The target is a DUF5659 domain-containing protein from Streptococcus, and the sequence shown may be just one domain of it. Its binding site spans strands, loops and a helical stretch, mixing hydrophobic side chains with acidic and basic ones.

Target sequence: MTKEELLAFLESNRSKLKYYTVYLNQKALEQFAIGYFLDSKSNKFLVYEVTERQSLIEIAFFKNEEEAIEEVYDIVKYRCRI

The binder is a nanobody of 122 residues, with three binding loops called CDR1, CDR2 and CDR3.

Starting sequence: QVQLVESGGGSAQPGGSLRLSCAVSGSISRIYALGWFRQAPGKQRELVARIFVGSGRTNYADSVKGRFTISRDNGWNTVYLQSNSLKPEDSAVYYCNVIIELRDSGDIPQYWGQGTQVTVSS

Co-folded model of the target and the binder:
Amino acid sequence: MTKEELLAFLESNRSKLKYYTVYLNQKALEQFAIGYFLDSKSNKFLVYEVTERQSLIEIAFFKNEEEAIEEVYDIVKYRCRI
Amino acid sequence: QVQLVESGGGSAQPGGSLRLSCAVSGSISRIYALGWFRQAPGKQRELVARIFVGSGRTNYADSVKGRFTISRDNGWNTVYLQSNSLKPEDSAVYYCNVIIELRDSGDIPQYWGQGTQVTVSS
């Protein structure tokens, strides 16, 4: 899945995203953020979610950005019941 | 309210196997994901394996792919890590991790076990 495909999916489903905000290649500590970013320590893409208390949860690591994008897509579908 | 009890750690020879188990109990609304992390002395904690309840999808660290398998019982009360072809580099404290989804808020708190030592002789 490309970044553009994920953005199109998010735009088409905006009303279903509830209180989740999705960040592409960006680390954010906002409550209920879902995203990925390039982790400088591992040199891998870290997929994450942020708790209500603004704690970052490490979900998965991927070598390729497209793999991380696919994981974010799956998390959004699951959490938003799409 | 959530308790995690690990077992199955210990010593192994190179090329050997260990099966780690983690029993999850307490006031559990909905398990979102289960996982195993490890930390060797002087190193950062790393994700070893994770399994998602909804999709059944798994994710593994590159260093363990093909050697380690995460699994669970049908009730999601126990998560396992079958650790085959062990290497001295696998020596670490292994931690069980659970992520719970709270129905009311949609929050995803995580909980950790106390850890179990795995030592692979060099």

Residues are numbered sequentially along each chain, not by an antibody scheme. All structures and binding outcomes here are computational estimates, and none has been measured. Each step changes the template, meaning the best design so far, and is judged against it.

## Step 1: A methyl group in CDR2

What happens with G to A at binder position 54? The modelled interface is about as good as before. Glycine only grazes the target's Y78, whereas alanine rests against it. Elsewhere, binder E101 gains a hydrogen bond to Y78 but loses its salt bridge with target R81. The template keeps glycine.

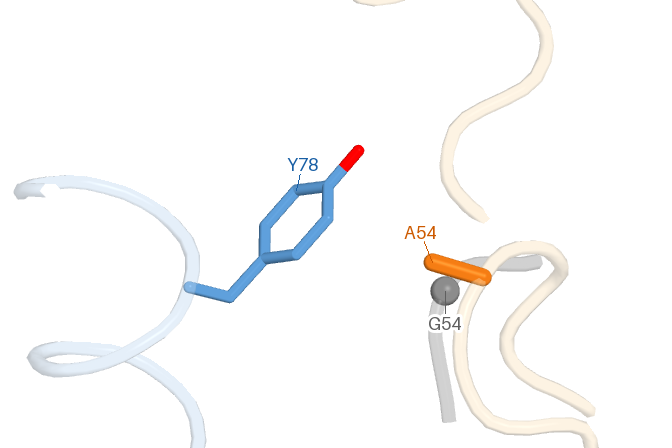
G to A at position 54 beside target Y78, with the old side chain gray, the new one orange and target residues blue. The close-ups each come from a single predicted structure, whose polar contacts are dashed; the description keeps to bonds found in a majority of the models.

## Step 2: Serine in CDR1

How does Y to S at binder position 32 fare? It gives a much poorer predicted binder. The tyrosine hydrogen-bonds to target E49 and lies against E49, Y78 and R79. With serine, no reliable binding arrangement emerges, probably because so small a residue cannot fill that space. Tyrosine stays.

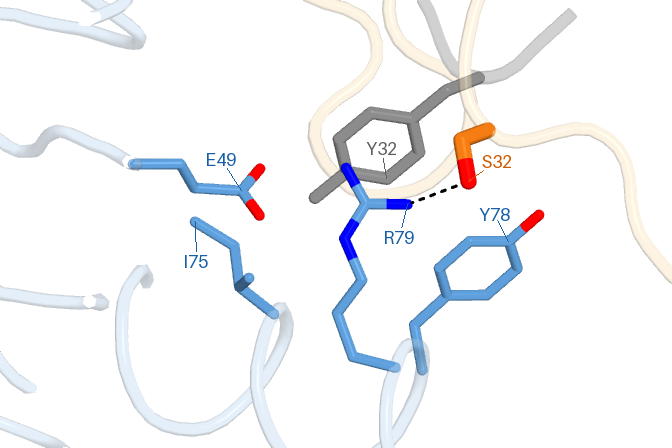
Y to S at position 32, with target E49, I75, Y78 and R79.

## Step 3: An amide at position 32

What about Y to N at the same position? The modelled interface deteriorates sharply, and the binder's placement is again uncertain. Asparagine can form hydrogen bonds, but it offers little nonpolar surface to target Y78 and R79, which may be the greater need. The change is dropped.

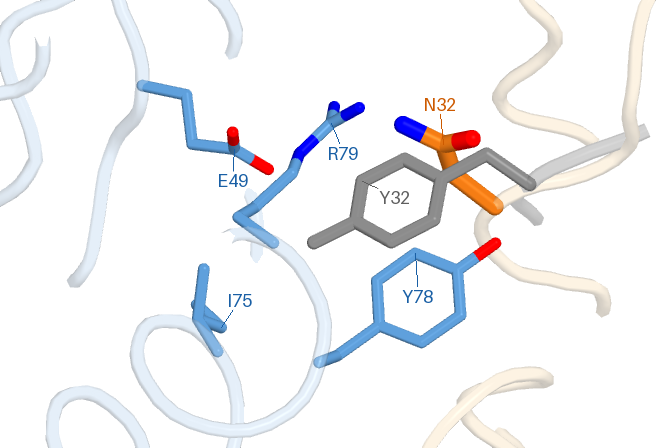
Y to N at position 32 near target E49, I75, Y78 and R79.

## Step 4: Positions 52 and 54 together

What follows from F to A at position 52 with G to E at position 54? The pair makes a far poorer predicted binder, with no dependable model of the complex. Alanine removes the ring that lies on target I59, while glutamate brings charge close to target Y78 and the acidic D74. Either could be responsible, and neither is kept.

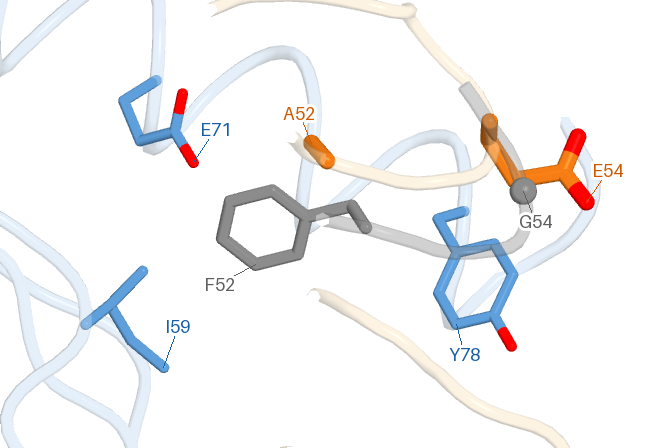
F to A at position 52 and G to E at position 54, with target I59, E71 and Y78.

## Step 5: Leucine in CDR2

Where does F to L at position 52 lead? The modelled interface improves. Leucine keeps the contact with target I59 and also touches E71, while binder S55 settles against target D74. Binder D62 loses its salt bridge to target K63, and binder I99 leaves target I57. A compact hydrophobic side chain seems to seat CDR2 better, and this design becomes the template.

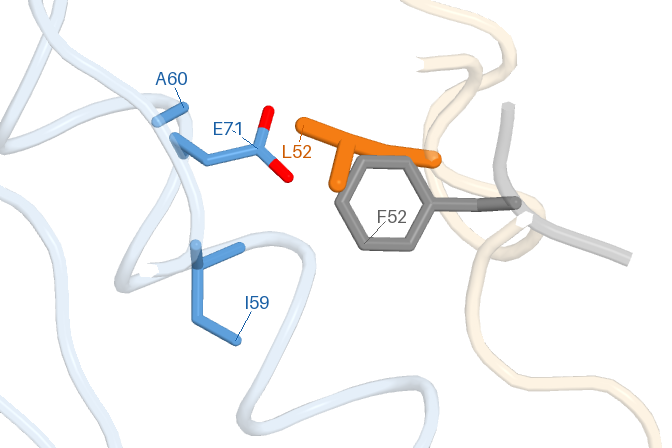
F to L at position 52 beside target I59, A60 and E71.

## Step 6: Tyrosine at position 52

And L to Y at position 52? The result is a much poorer predicted binder that cannot be placed with confidence. Tyrosine is the original phenylalanine plus a hydroxyl, and that extra length and polarity may not fit where leucine meets target I59 and E71. Leucine remains.

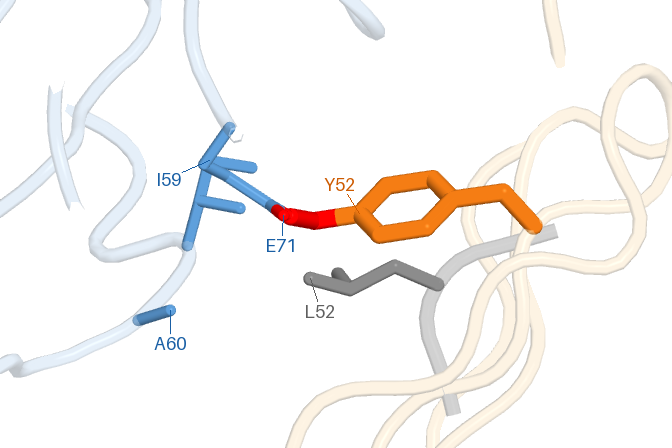
L to Y at position 52, with target I59, A60 and E71.

## Step 7: Positions 32 and 55 together

What do Y to F at position 32 and S to R at position 55 do? The modelled interface deteriorates greatly. Phenylalanine keeps target Y78 and R79 and reaches I75, but loses I59 and the hydrogen bond to E49. Arginine trades serine's hydrogen bond to target E71 for salt bridges with E70 and D74. Attractive as those look, they do not rescue the pair, which is discarded.

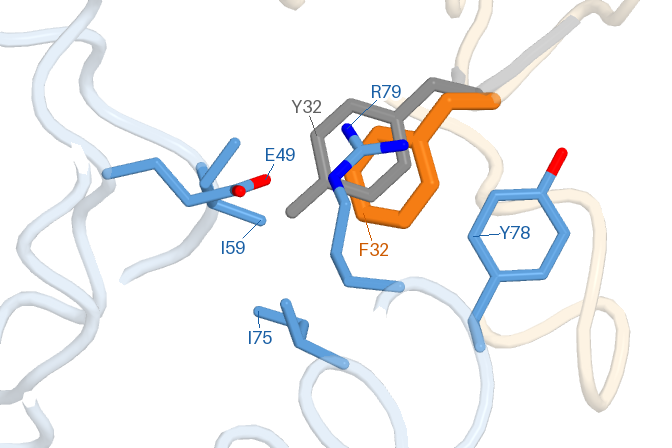
Y to F at position 32 among target E49, I59, I75, Y78 and R79.

## Step 8: Leucine at position 50

How does the design respond to R to L at position 50? It becomes a far poorer predicted binder. The arginine hydrogen-bonds to the backbone of target E58 and I59, whereas leucine merely leans on I59. Binder N59 also loses its bond to the backbone of target F61. This strand appears to need a polar partner, so arginine stays.

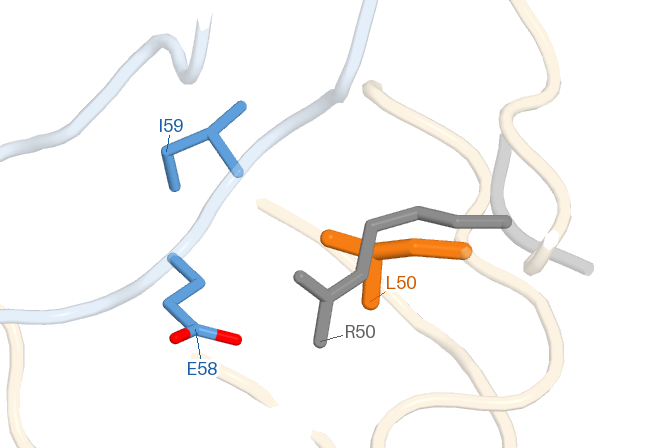
R to L at position 50 next to target E58 and I59.

## Step 9: Tryptophan at position 52

What comes of L to W at position 52? The modelled interface deteriorates badly, leaving no trustworthy placement. Leucine, phenylalanine, tyrosine and tryptophan together suggest limited room beside target I59 and E71, with the larger rings exceeding it. The template is unchanged.

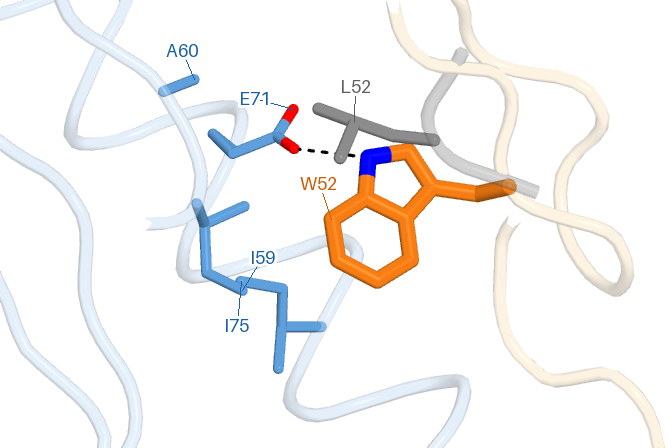
L to W at position 52, with target I59, A60, E71 and I75.

## Step 10: A pair in CDR3

What if we combine E to L at position 101 with I to Q at position 108? We get a much poorer predicted binder and no convincing complex. Leucine cannot make the glutamate's salt bridges with target R79 and R81, and glutamine puts a polar group where isoleucine covers target E49 and I57. The effects cannot be separated, and both changes are dropped.

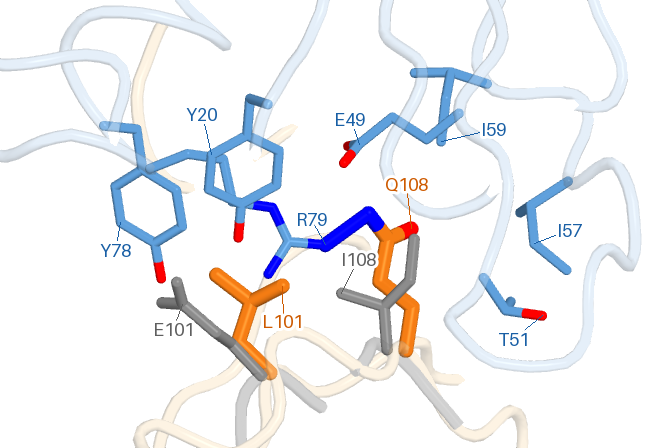
E to L at position 101 and I to Q at position 108, with target residues including E49, I57 and R79.

## Step 11: Positions 52 and 101 together

How about L to E at position 52 with E to F at position 101? Here the modelled interface deteriorates severely, and the binder's position is unresolved. The new glutamate would put negative charge near target E71, while phenylalanine removes the acid that pairs with target R79 and R81. Both are plausible causes, and neither change is adopted.

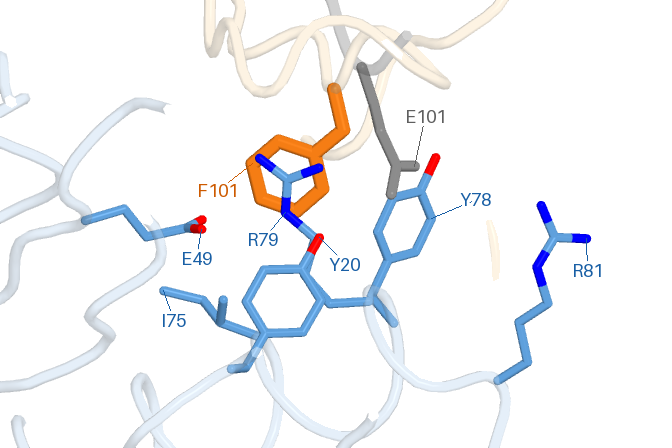
E to F at position 101, with target residues including Y78, R79 and R81.

## Step 12: Arginine at position 59

What is the effect of N to R at binder position 59? The design is neither a better nor a poorer predicted binder. Arginine keeps target A60, adds F62 and forms a salt bridge with E71, but gives up the bond to the F61 backbone. Meanwhile, binder L52 leaves target E71 and binder R30 leaves target Y78. Gains and losses seem to cancel, and asparagine stays.

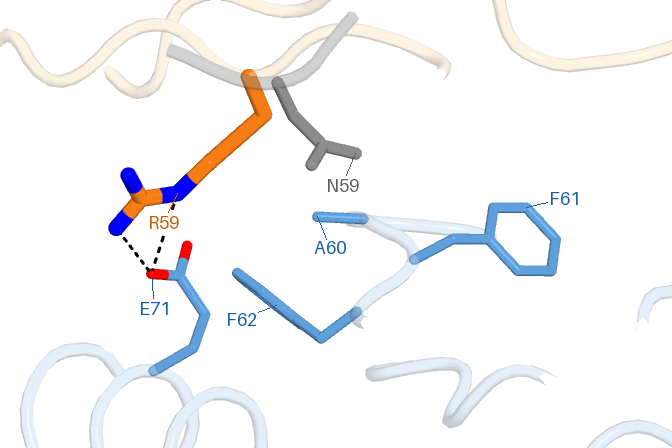
N to R at position 59 near target A60, F61, F62 and E71.

## Step 13: Valine in CDR3

What does G to V at position 106 bring? It yields a poorer predicted binder. Valine touches target Y19, Y20 and F32 and keeps the backbone hydrogen bond to R79. However, the backbone bonds from binder positions 105 and 106 to target Y19 disappear. Glycine's flexibility probably lets the loop make them, and it is retained.

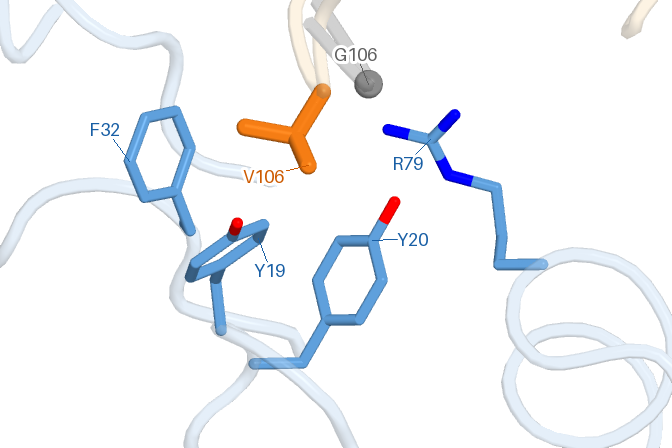
G to V at position 106 among target Y19, Y20, F32 and R79.

## Step 14: Phenylalanine at position 32

What does Y to F at position 32 do alone? The modelled interface deteriorates. The ring touches target E49, I75, Y78 and R79, but no longer hydrogen-bonds to E49 or meets I59. Binder R50 also loses its bond to the I59 backbone, so the ring may sit less well without its hydroxyl. The drop is smaller than in step 7, suggesting that arginine at position 55 adds a cost there. Tyrosine stays.

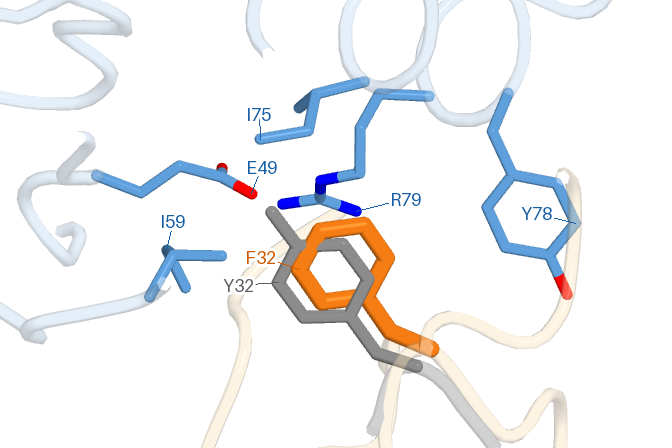
Y to F at position 32, with target E49, I59, I75, Y78 and R79.

## Step 15: Positions 32 and 59 together

What happens with Y to M at position 32 and N to T at position 59? Together they make a better predicted binder. Methionine lies against target Y78 and R79, giving up E49 and I59. Threonine touches target F62 in place of A60 and the F61 backbone. Hydrogen bonds are lost, as is the salt bridge from binder E101 to target R81, so the contacts do not readily explain the gain. Both changes enter the template.

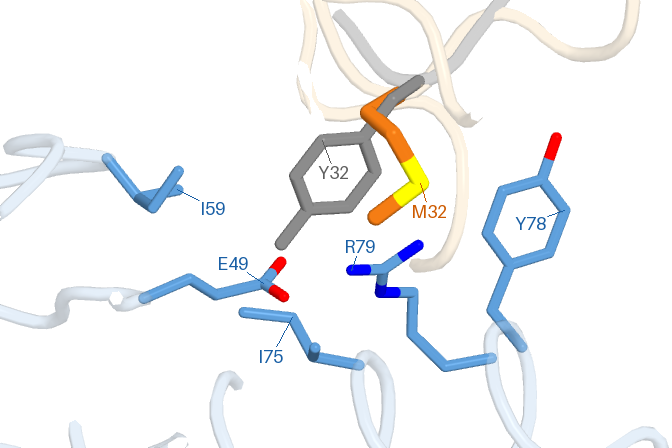
Y to M at position 32 beside target E49, I59, I75, Y78 and R79.

## Step 16: Asparagine at position 59

What if we now make T to N at position 59? The modelled interface holds about level. Asparagine leaves target F62 and recovers A60 and the F61 backbone bond. Since either residue serves, methionine at position 32 is the likely source of the previous gain, perhaps because a flexible nonpolar chain fits more easily than a rigid ring. The template keeps threonine.

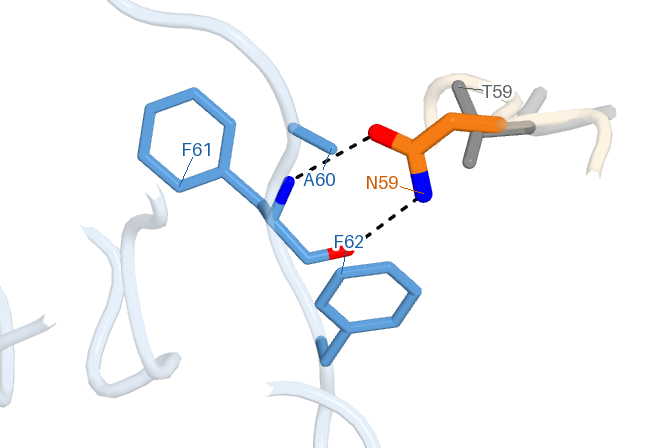
T to N at position 59 near target A60, F61 and F62.

## Step 17: Alanine at position 54

How does G to A at position 54 fare in the present template? This time the modelled interface improves. Where glycine only brushes target Y78, alanine nestles against D74, I75 and Y78, and binder V53 also meets Y78. The change is neutral in step 1, so the intervening changes presumably bring the loop to where a methyl group can fill a gap. Alanine joins the template.

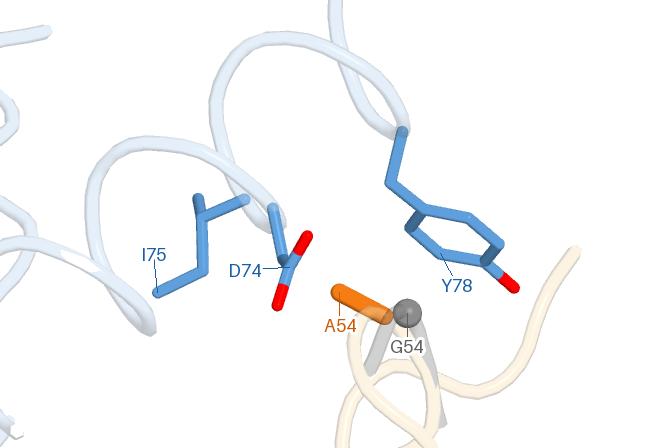
G to A at position 54 against target D74, I75 and Y78.

## Step 18: Methionine at position 30

What results from R to M at position 30? The design is a much poorer predicted binder. Arginine lies on target Y78 and hydrogen-bonds to its backbone. Methionine touches Y78 and R81, but its side chain cannot donate that bond, which probably helps anchor CDR1. Arginine is kept.

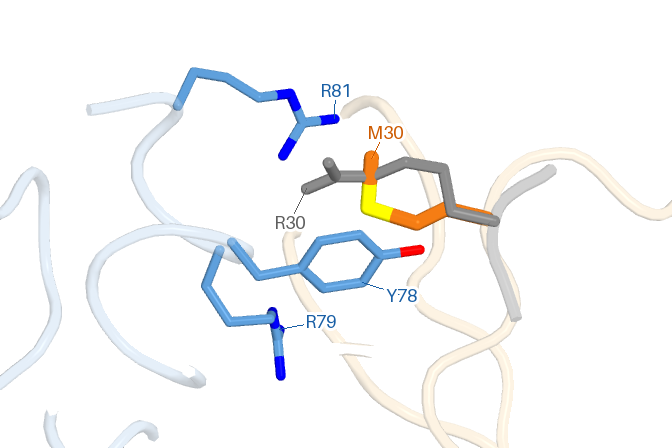
R to M at position 30, with target Y78, R79 and R81.

## What this target wants

The best design is the one from step 17, a far better predicted binder than the start, with a confidently modelled interface. It carries Y to M at position 32, F to L at position 52, G to A at position 54 and N to T at position 59.

Final sequence: QVQLVESGGGSAQPGGSLRLSCAVSGSISRIMALGWFRQAPGKQRELVARILVASGRTTYADSVKGRFTISRDNGWNTVYLQSNSLKPEDSAVYYCNVIIELRDSGDIPQYWGQGTQVTVSS

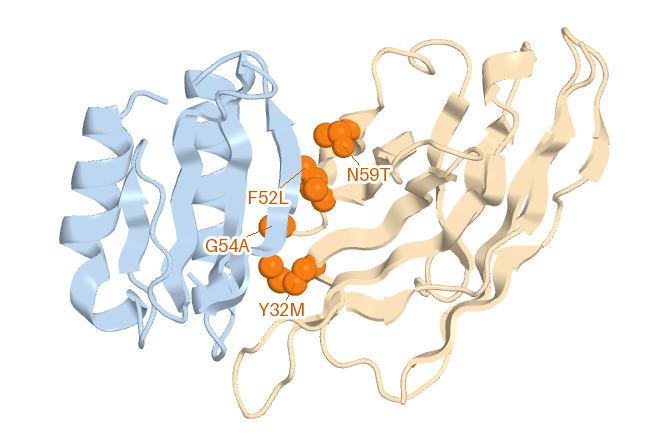
The final complex, with the target pale blue, the binder pale orange and side chains that differ from the start as orange spheres.

The predictions favor well-fitted nonpolar side chains against the target's helix and neighboring strand. That means methionine at binder position 32 against Y78 and R79, leucine at 52 against I59, A60 and E71, and, with those in place, alanine at 54 against D74, I75 and Y78.

Around this core, they favor arginines at binder positions 30 and 50 to bond with the target's backbone, and glycine at 106 to keep CDR3's backbone bonds. Binder R57 pairs with target E70, E71 and D74, binder E101 pairs with target R79, and binder I108 covers target E49 and I57, though none of these is tested alone. Position 59 is tolerant, accepting asparagine, threonine or arginine.

The predictions argue against small polar residues or phenylalanine at binder position 32, tyrosine or tryptophan at 52, valine at 106, and nonpolar replacements for R30 or R50. On this target, an added contact or salt bridge seems to offer little if it displaces the backbone hydrogen bonds or close packing already there.